# Mutating a minibinder against a YqcC-like domain-containing protein

The target was a YqcC-like domain-containing protein from Pseudomonadota.

Target sequence: MQQQSLTELLDNIEAELRRLRYLVGEPTLPAGVSSAFGYGQVSFEQWLGHVFLPNARAAVASNELPGSSHVAGAAVRNLDGADEADTLLGLLAAFDAKINRLGATQGPSRGA

Starting binder sequence: GVLNMDFSEYLKSLSDEELDEFFSAVKNRRRSFYIYMANLLEEADPEERKEIINAFKKVFEERMKGKLEGDEKEAIKDFFDFLEEKIRELENQ

A model of the two together, with the target as the first chain:
């Protein structure tokens, strides 16, 4: 089975977020959400659609990828064990793995 | 370098509460955790897969020594049996 690119993974993650109704409309946050947005201002589901997804897409587009990613682990802890999210979780795990593999091979100093 | 050192360090960075949530997922047979673990093993190099399993065993070590009901003991056994079977499956692709 062919391994998906980061862009394909993000496209599939977005599709799952929309299927699950975790993301409706364009990615955006309610007015007044602070940089400490985890303190009850947005759910983890809203964070995936409105923060993670656009930030991950920007990182891929700019090729300025983070050194590591552990979103799937957070999802296991934060999403209720609802079976309907199984596909989303697998996609997040594949995304984490691909970021982490690239971080291991690129090292801290990237060529210009 | 071929060891999954980043994942072991990740688990060590988690709080006791976060590790308890992972352990609870095992005891309650949560499908999300099985899916998560299957994907971790699929993405890992073959030589790193046992290190991932051992990393979980290590962070769960004290919890496994605690008082566990019979069904909880069976859930934990089934979880690690699943991981070992998944490794065999991946080796035989």
């Amino acid at each position: 089975m062919q391994q998906q690119s980061l862009t394909e993974l993000l496209d599939n993650i977005e599709a799952e977020l929309r299927r699950l109704r975790y993301l409706v409309g364009e990615p955006t946050l309610p007015a007044g959400v602070s940089s400490a947005f985890g303190y009850g201002q947005v759910s983890f589901e809203q964070w995936l659609g409105h923060v993670f997804l656009p930030n991950a897409r920007a990182a891929v587009a700019s090729n300025e990828l983070p050194g590591s990613s552990h979103v799937a682990g957070a999802a296991v802890r934060n999403l209720d064990g609802a079976d309907e999210a199984d596909t989303l979780l697998g996609l997040l795990a594949a995304f984490d793995a691909k970021i982490n593999r690239l971080g291991a091979t690129q090292g801290p100093s990237r060529g210009a | 370098g071929v060891l999954n050192m980043d994942f072991s360090e990740y688990l060590k960075s988690l709080s006791d509460e976060e590790l308890d949530e992972f352990f609870s997922a095992v005891k309650n047979r949560r499908r999300s955790f099985y899916i998560y673990m299957a994907n971790l093993l699929e993405e890992a190099d073959p030589e790193e897969r046992k290190e991932i399993i051992n990393a979980f065993k290590k962070v769960f070590e004290e919890r496994m020594k605690g008082k566990l009901e019979g069904d909880e003991k069976e859930a934990i056994k089934d979880f690690f049996d699943f991981l070992e079977e998944k490794i065999r499956e991946l080796e035989n692709q």

All structures and effects on binding described here were computed, not measured, and reflect how a structure prediction judged each interface.

## 1. Tyrosine 36 to phenylalanine

Changing the binder's tyrosine 36 to phenylalanine had a strongly negative predicted effect. Tyr36, in the third helix, had rested against Ala72, Gly73 and Val76 of the target, whose small side chains leave room for a ring. The mutant could not be placed on the target with confidence. Only a hydroxyl group had been removed, and the tyrosine's contacts did not explain why it mattered so much. The starting design remained the current lead.

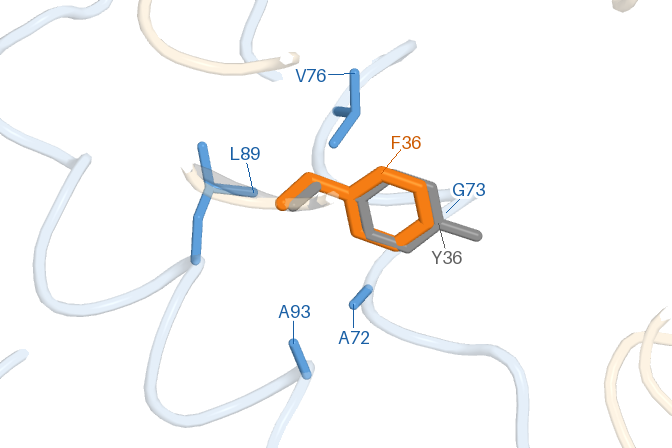
Tyrosine 36 to phenylalanine near target Ala72, Gly73 and Val76, with the old side chain gray, the new one orange and target residues blue. Throughout, dashed lines are the polar contacts of just the one model drawn; some don't hold up in repeat predictions, and the text doesn't count them.

## 2. Glutamate 18 to phenylalanine, alanine 44 to leucine

The mutant combining glutamate 18 to phenylalanine with alanine 44 to leucine was predicted to bind much worse, and had no reliable binding mode. Glu18, in the binder's second helix, had lain against target Arg77 and formed a salt bridge with it, while Ala44, in a loop, had only grazed target Arg101. Losing the charge pair was a plausible cause, although the leucine could also have contributed.

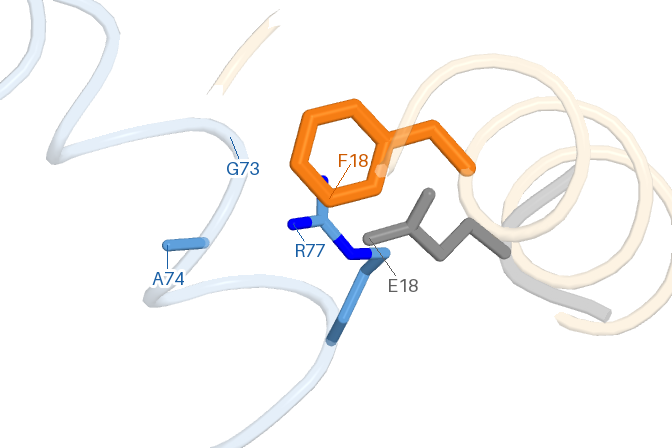
Glutamate 18 to phenylalanine, overlaid on the earlier design's pose, near target Gly73, Ala74 and Arg77.

## 3. Aspartate 6 to lysine, aspartate 20 to alanine, glutamate 43 to asparagine

Together, aspartate 6 to lysine, aspartate 20 to alanine and glutamate 43 to asparagine came out far behind in the prediction. On the binder, Asp6 in the first helix had brushed target His70 and Asn100, and Asp20 had made no lasting contact. Glu43 had met target Ala97 and held Arg101 through a salt bridge and a backbone hydrogen bond.

The mutant's placement was uncertain. Removing three acids and adding a base may have suited the target's arginines poorly, but no single mutation could be blamed.

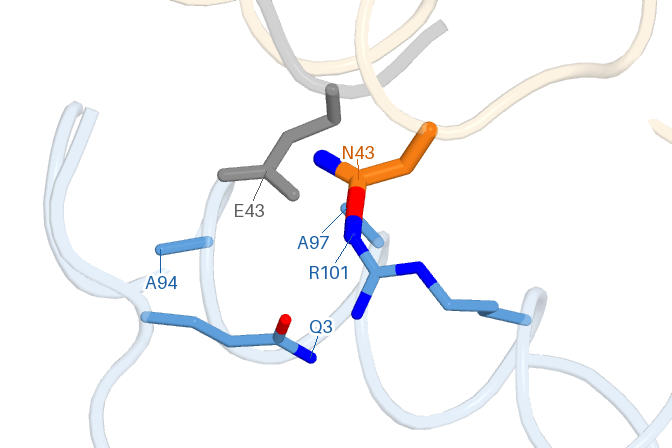
Glutamate 43 to asparagine near target Ala94, Ala97 and Arg101.

## 4. Arginine 31 to lysine, phenylalanine 33 to isoleucine, alanine 44 to leucine

The calculation disfavored a mutant carrying arginine 31 to lysine, phenylalanine 33 to isoleucine and alanine 44 to leucine, and gave it no dependable position. In the binder's third helix, Arg31 had formed salt bridges with target Asp83 and Asp86, and Phe33 had leaned on Val76. Lysine keeps the charge but lacks the broad guanidinium group that helps arginine span two acids. That could have cost something, as could either of the other mutations.

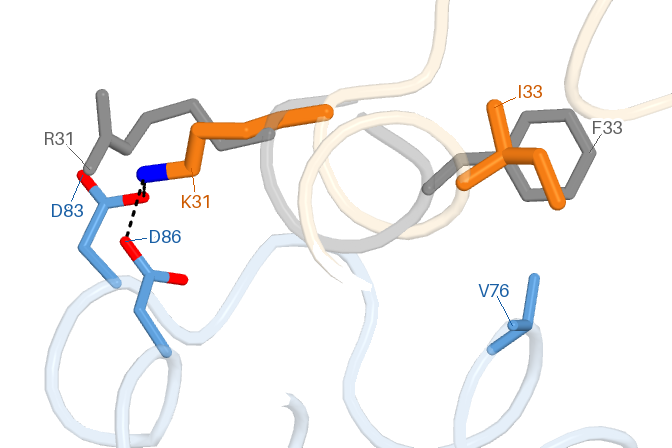
Arginine 31 to lysine and phenylalanine 33 to isoleucine near target Val76, Asp83 and Asp86.

## 5. Asparagine 39 to leucine, glutamate 43 to glutamine, alanine 44 to leucine

Asparagine 39 to leucine, glutamate 43 to glutamine and alanine 44 to leucine were jointly predicted to destabilize the complex severely. The binder's Asn39, in the third helix, had sat against target Ala93, where a bulkier leucine might fit poorly. Glutamine at 43 also gave up the charge that had paired with target Arg101. With no trustworthy model of the complex, these possibilities could not be separated from the effect of Leu44.

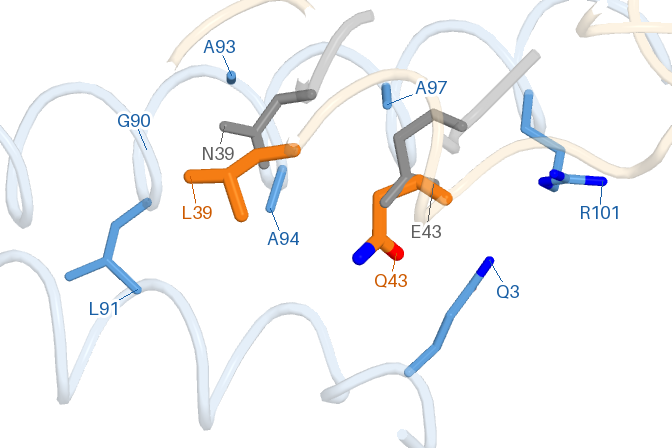
Glutamate 43 to glutamine and asparagine 39 to leucine near target Gly90, Ala93, Ala97 and Arg101.

## 6. Alanine 44 to methionine

On its own, alanine 44 to methionine was heavily disfavored by the calculation and left the binder without a clear pose. Ala44's faint contact with target Arg101 did not account for this. Since all three mutants with leucine here had also fallen behind, this binder loop may tolerate large hydrophobic side chains poorly.

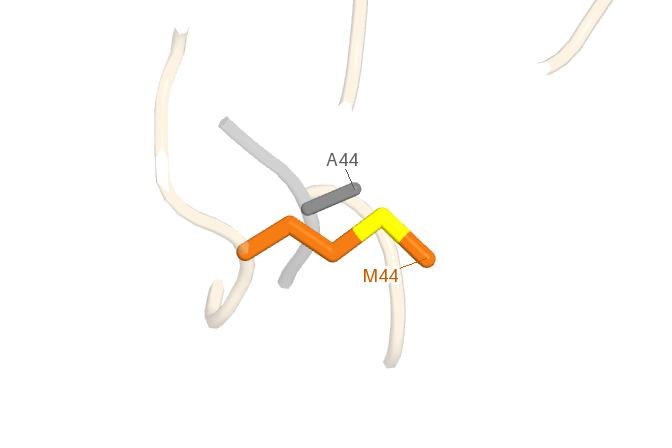
Alanine 44 to methionine, with no target residue near enough to be drawn.

## 7. Phenylalanine 22 to valine, asparagine 39 to tyrosine

Pairing phenylalanine 22 to valine with asparagine 39 to tyrosine gave a mutant predicted to bind far worse, with no convincing placement. Phe22, in the binder's second helix, had covered target Gly73, Val76 and Arg77, a surface too broad for valine to reach across. Tyrosine at 39, meanwhile, added a large ring opposite target Ala93. Lost packing, crowding or both could have been responsible.

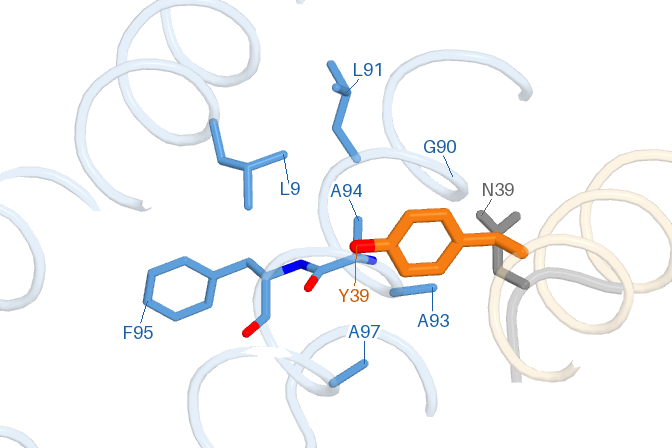
Asparagine 39 to tyrosine, overlaid on the earlier design's pose, near target Gly90, Ala93 and Ala94.

## 8. Phenylalanine 33 to methionine, glutamate 42 to lysine

With phenylalanine 33 to methionine and glutamate 42 to lysine, the binder came out ahead in the prediction, and this mutant became the current lead. Met33 touched target Val76 more lightly than the ring had, and binder position 42 made no steady target contact with either side chain.

Elsewhere, the binder's Asp45 gained a salt bridge with target Arg101, while Glu43 no longer formed one. The benefit may therefore have been indirect, through a small rearrangement around the end of the third helix, and it could not be assigned to either mutation.

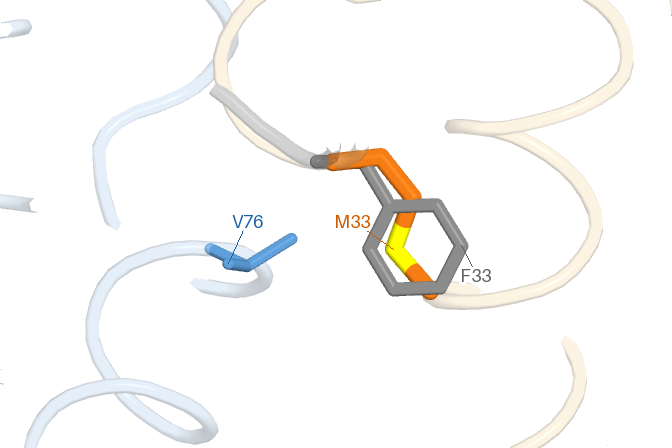
Phenylalanine 33 to methionine beside target Val76.

## 9. Arginine 31 to glutamine, asparagine 39 to aspartate

The predicted effect of arginine 31 to glutamine with asparagine 39 to aspartate was sharply negative, and the mutant found no well-defined pose. Neutral glutamine could not reproduce the binder's salt bridges to target Asp83 and Asp86. Aspartate at 39 kept asparagine's size but set a charge against nonpolar target Ala93, where shedding its water would probably be costly.

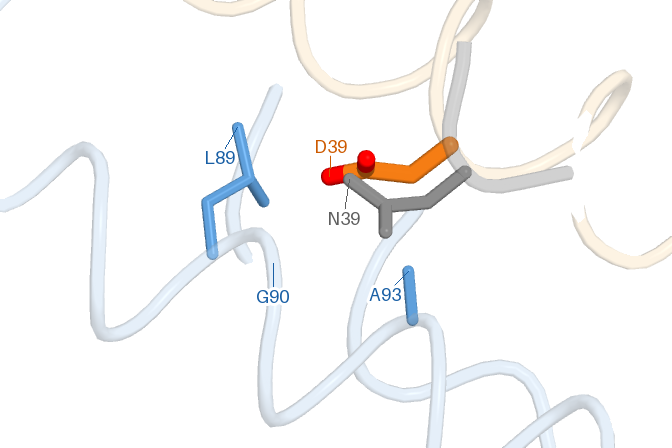
Asparagine 39 to aspartate near target Leu89, Gly90 and Ala93.

## 10. Tyrosine 10 to asparagine, serine 32 to phenylalanine, tyrosine 36 to leucine

Tyrosine 10 to asparagine, serine 32 to phenylalanine and tyrosine 36 to leucine together fell far behind the current lead in the prediction. The binder's Tyr10, in the first helix, had packed against target His70 and hydrogen-bonded to Arg77, while Ser32 had just reached target Val76 and Leu89. No secure pose emerged. Stripping two rings from the interface, including the one over target Ala72, Gly73 and Val76, probably removed packing that a new ring at 32 could not replace.

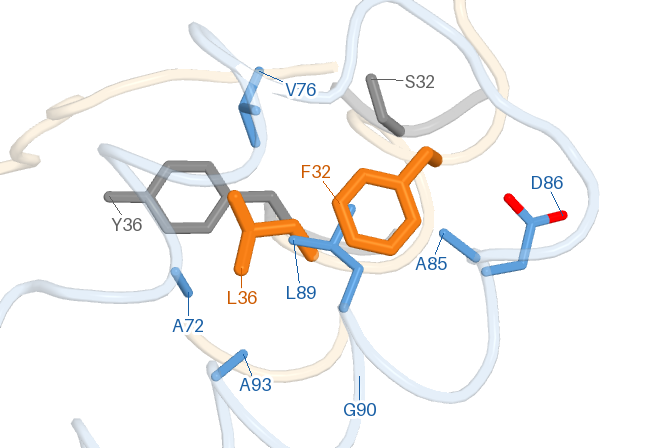
Serine 32 to phenylalanine and tyrosine 36 to leucine, overlaid on the earlier design's pose, near target Ala72, Val76, Asp86 and Leu89.

## 11. Asparagine 4 to glutamine, leucine 14 to isoleucine, glutamate 18 to proline

A mutant with asparagine 4 to glutamine, leucine 14 to isoleucine and glutamate 18 to proline was predicted to destabilize the complex greatly, and its position was unresolved. The binder's Asn4 had only skimmed target Gly67 and Ser68, and Leu14 had been equally marginal at Arg77. Glu18 was thus the likeliest source of the loss: proline, like phenylalanine before it, could not form the salt bridge to Arg77, and it might also have disturbed the second helix.

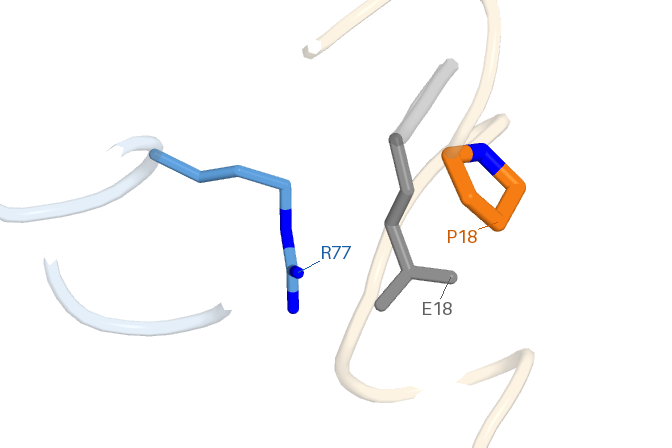
Glutamate 18 to proline, overlaid on the earlier design's pose, beside target Arg77.

## 12. Valine 2 to proline, asparagine 39 to serine, glutamate 43 to asparagine

The calculation favored valine 2 to proline combined with asparagine 39 to serine and glutamate 43 to asparagine, and all three passed into the current lead. The binder's Pro2 grazed target Ala104 as valine had. Ser39 lightly touched target Gly90 and Ala93, replacing asparagine's firmer contact with Ala93. Asn43 kept both the packing on target Ala97 and the backbone hydrogen bond to Arg101.

These contacts revealed no obvious gain, though a small, neutral residue at 39 may have let the helices settle together. Asn43 had also appeared in mutant 3, but this time Glu43 had no salt bridge to lose, which may have made it easier to replace.

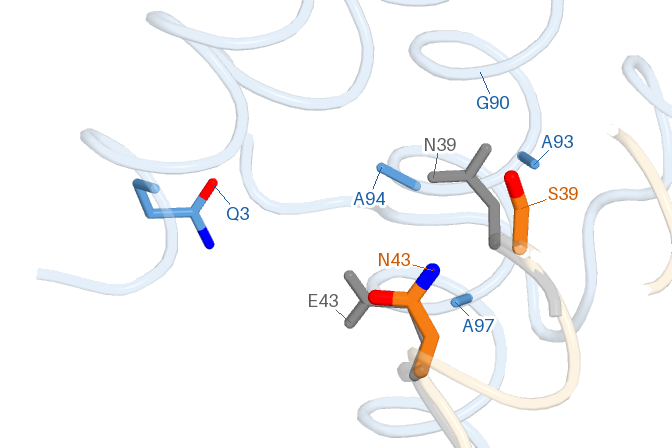
Glutamate 43 to asparagine and asparagine 39 to serine near target Gly90, Ala93, Ala94 and Ala97.

## 13. Phenylalanine 22 to tyrosine, arginine 31 to lysine

The double mutant phenylalanine 22 to tyrosine and arginine 31 to lysine was predicted to bind worse. The binder's Tyr22 preserved the packing on target Gly73, Val76 and Arg77, and added hydrogen bonds to Arg77 and the Gly73 backbone. Lys31 lay against target Asp86 and paired with it, but lost the bridge to Asp83. That loss may have outweighed the new hydrogen bonds, or burying the hydroxyl may have carried its own cost.

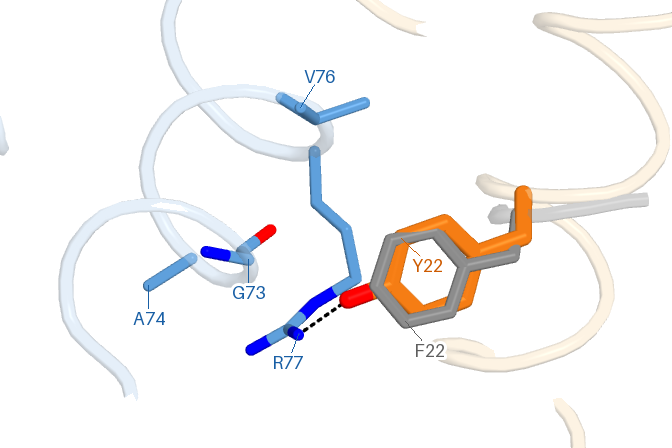
Phenylalanine 22 to tyrosine near target Gly73, Ala74, Val76 and Arg77.

## 14. Arginine 30 to leucine, tyrosine 36 to leucine

Arginine 30 to leucine alongside tyrosine 36 to leucine had a large negative predicted effect, leaving no credible pose. In the current lead, Arg30 reached from the loop before the binder's third helix to form a salt bridge with target Asp80. The mutant lacked both this charge pair and the ring over target Ala72, Gly73 and Val76, and either loss might have sufficed.

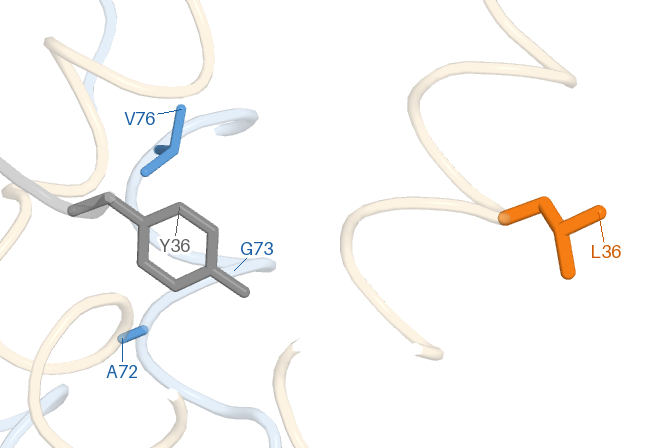
Tyrosine 36 to leucine, overlaid on the earlier design's pose, near target Ala72, Gly73 and Val76.

## 15. Arginine 30 to methionine

Arginine 30 to methionine alone came out far behind in the prediction, with the binder's placement in doubt. Methionine is long and flexible like arginine, but it can neither pair with target Asp80 nor donate hydrogen bonds, as Arg30 had done to the backbone of target Val76 and Leu79 in the starting design. This single mutation suggested that the charged tip was what mattered.

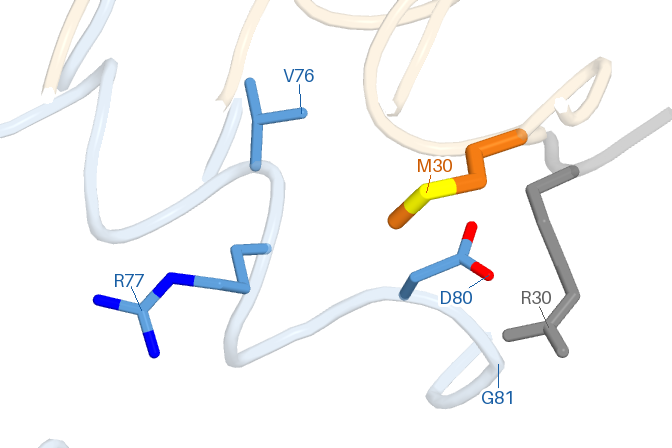
Arginine 30 to methionine near target Val76, Arg77, Asp80 and Gly81.

## 16. Glutamate 21 to asparagine, arginine 30 to isoleucine

The calculation strongly disfavored glutamate 21 to asparagine together with arginine 30 to isoleucine, and settled on no firm pose. The binder's Glu21 had joined Glu18 in packing against target Arg77 and balancing its charge. The mutant gave up that salt bridge and the one to target Asp80. Because replacing Arg30 alone had already been so costly, the share due to Glu21 remained unknown.

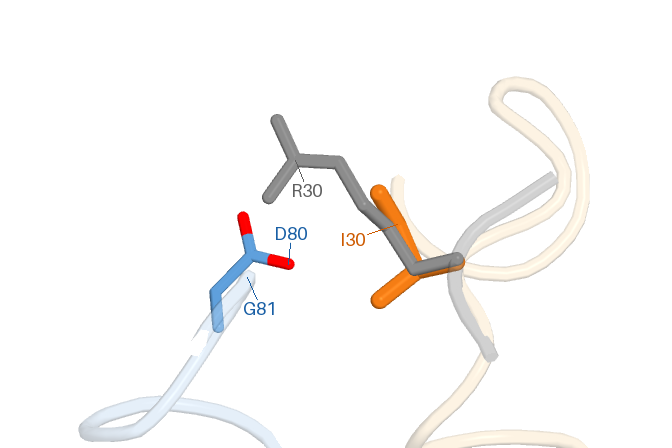
Arginine 30 to isoleucine near target Asp80 and Gly81.

## 17. Aspartate 6 to alanine

Aspartate 6 to alanine was predicted to stabilize the complex substantially, and the mutant became the current lead. The binder's Asp6 had by now been packing against target Asn100 and hydrogen-bonding to it. Ala6 kept the packing and lost the hydrogen bond. Alanine avoids the cost of partly burying a charge and favors helix formation more than aspartate does, either of which could explain the gain. Lysine, tried here in mutant 3, would have been both bulky and charged.

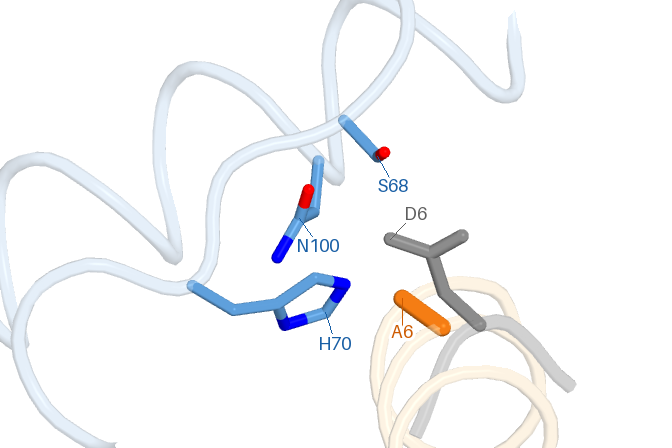
Aspartate 6 to alanine near target Ser68, His70 and Asn100.

## The final design

Mutant 17 was the best design overall, with a confidently modelled interface and a predicted large improvement over the start. It carried Pro2, Ala6, Met33, Ser39, Lys42 and Asn43.

Final binder sequence: GPLNMAFSEYLKSLSDEELDEFFSAVKNRRRSMYIYMASLLKNADPEERKEIINAFKKVFEERMKGKLEGDEKEAIKDFFDFLEEKIRELENQ

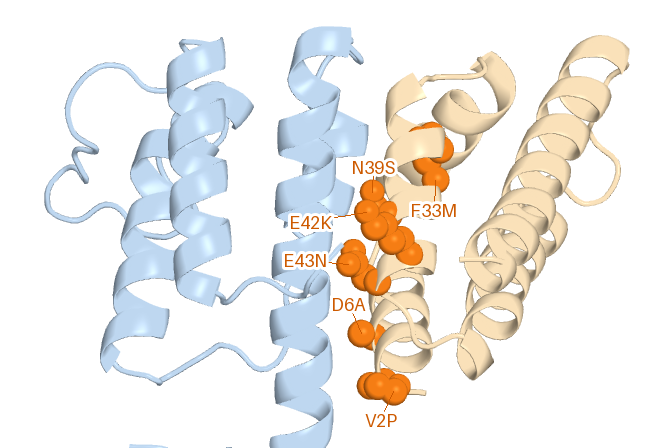
The final complex, with the target pale blue, the binder pale orange and side chains that differ from the start as orange spheres.

## What the predictions favored for this target

The predictions favored aromatic binder residues over the target's patch of Ala72, Gly73 and Val76: phenylalanine at 22 and specifically tyrosine at 36, with Tyr10 alongside on target His70 and Gly73. Binder Met33 and Ile35 added nonpolar contacts with target Val76 and Leu89, respectively.

Around this core, the preferred designs matched the target's charges. Binder Glu18 and Glu21 paired with Arg77, Asp45 with Arg101, and Arg31 with both Asp83 and Asp86. Binder Arg30 engaged either target Asp80 or, as in the final design, the backbone of Val76 and Leu79. Among these charged positions, only Arg30 was tested alone.

Where the binder met the target helix running from Gly90 to Asn100, small, neutral side chains were favored: alanine at 6 and, on the weaker evidence of a combined mutant, serine at 39 and asparagine at 43. The calculations argued against hydrophobic replacements for Arg30, lysine or glutamine at 31, loss of the acid at 18 or the tyrosine at 36, bulk or negative charge at 39, and large hydrophobic residues at 44.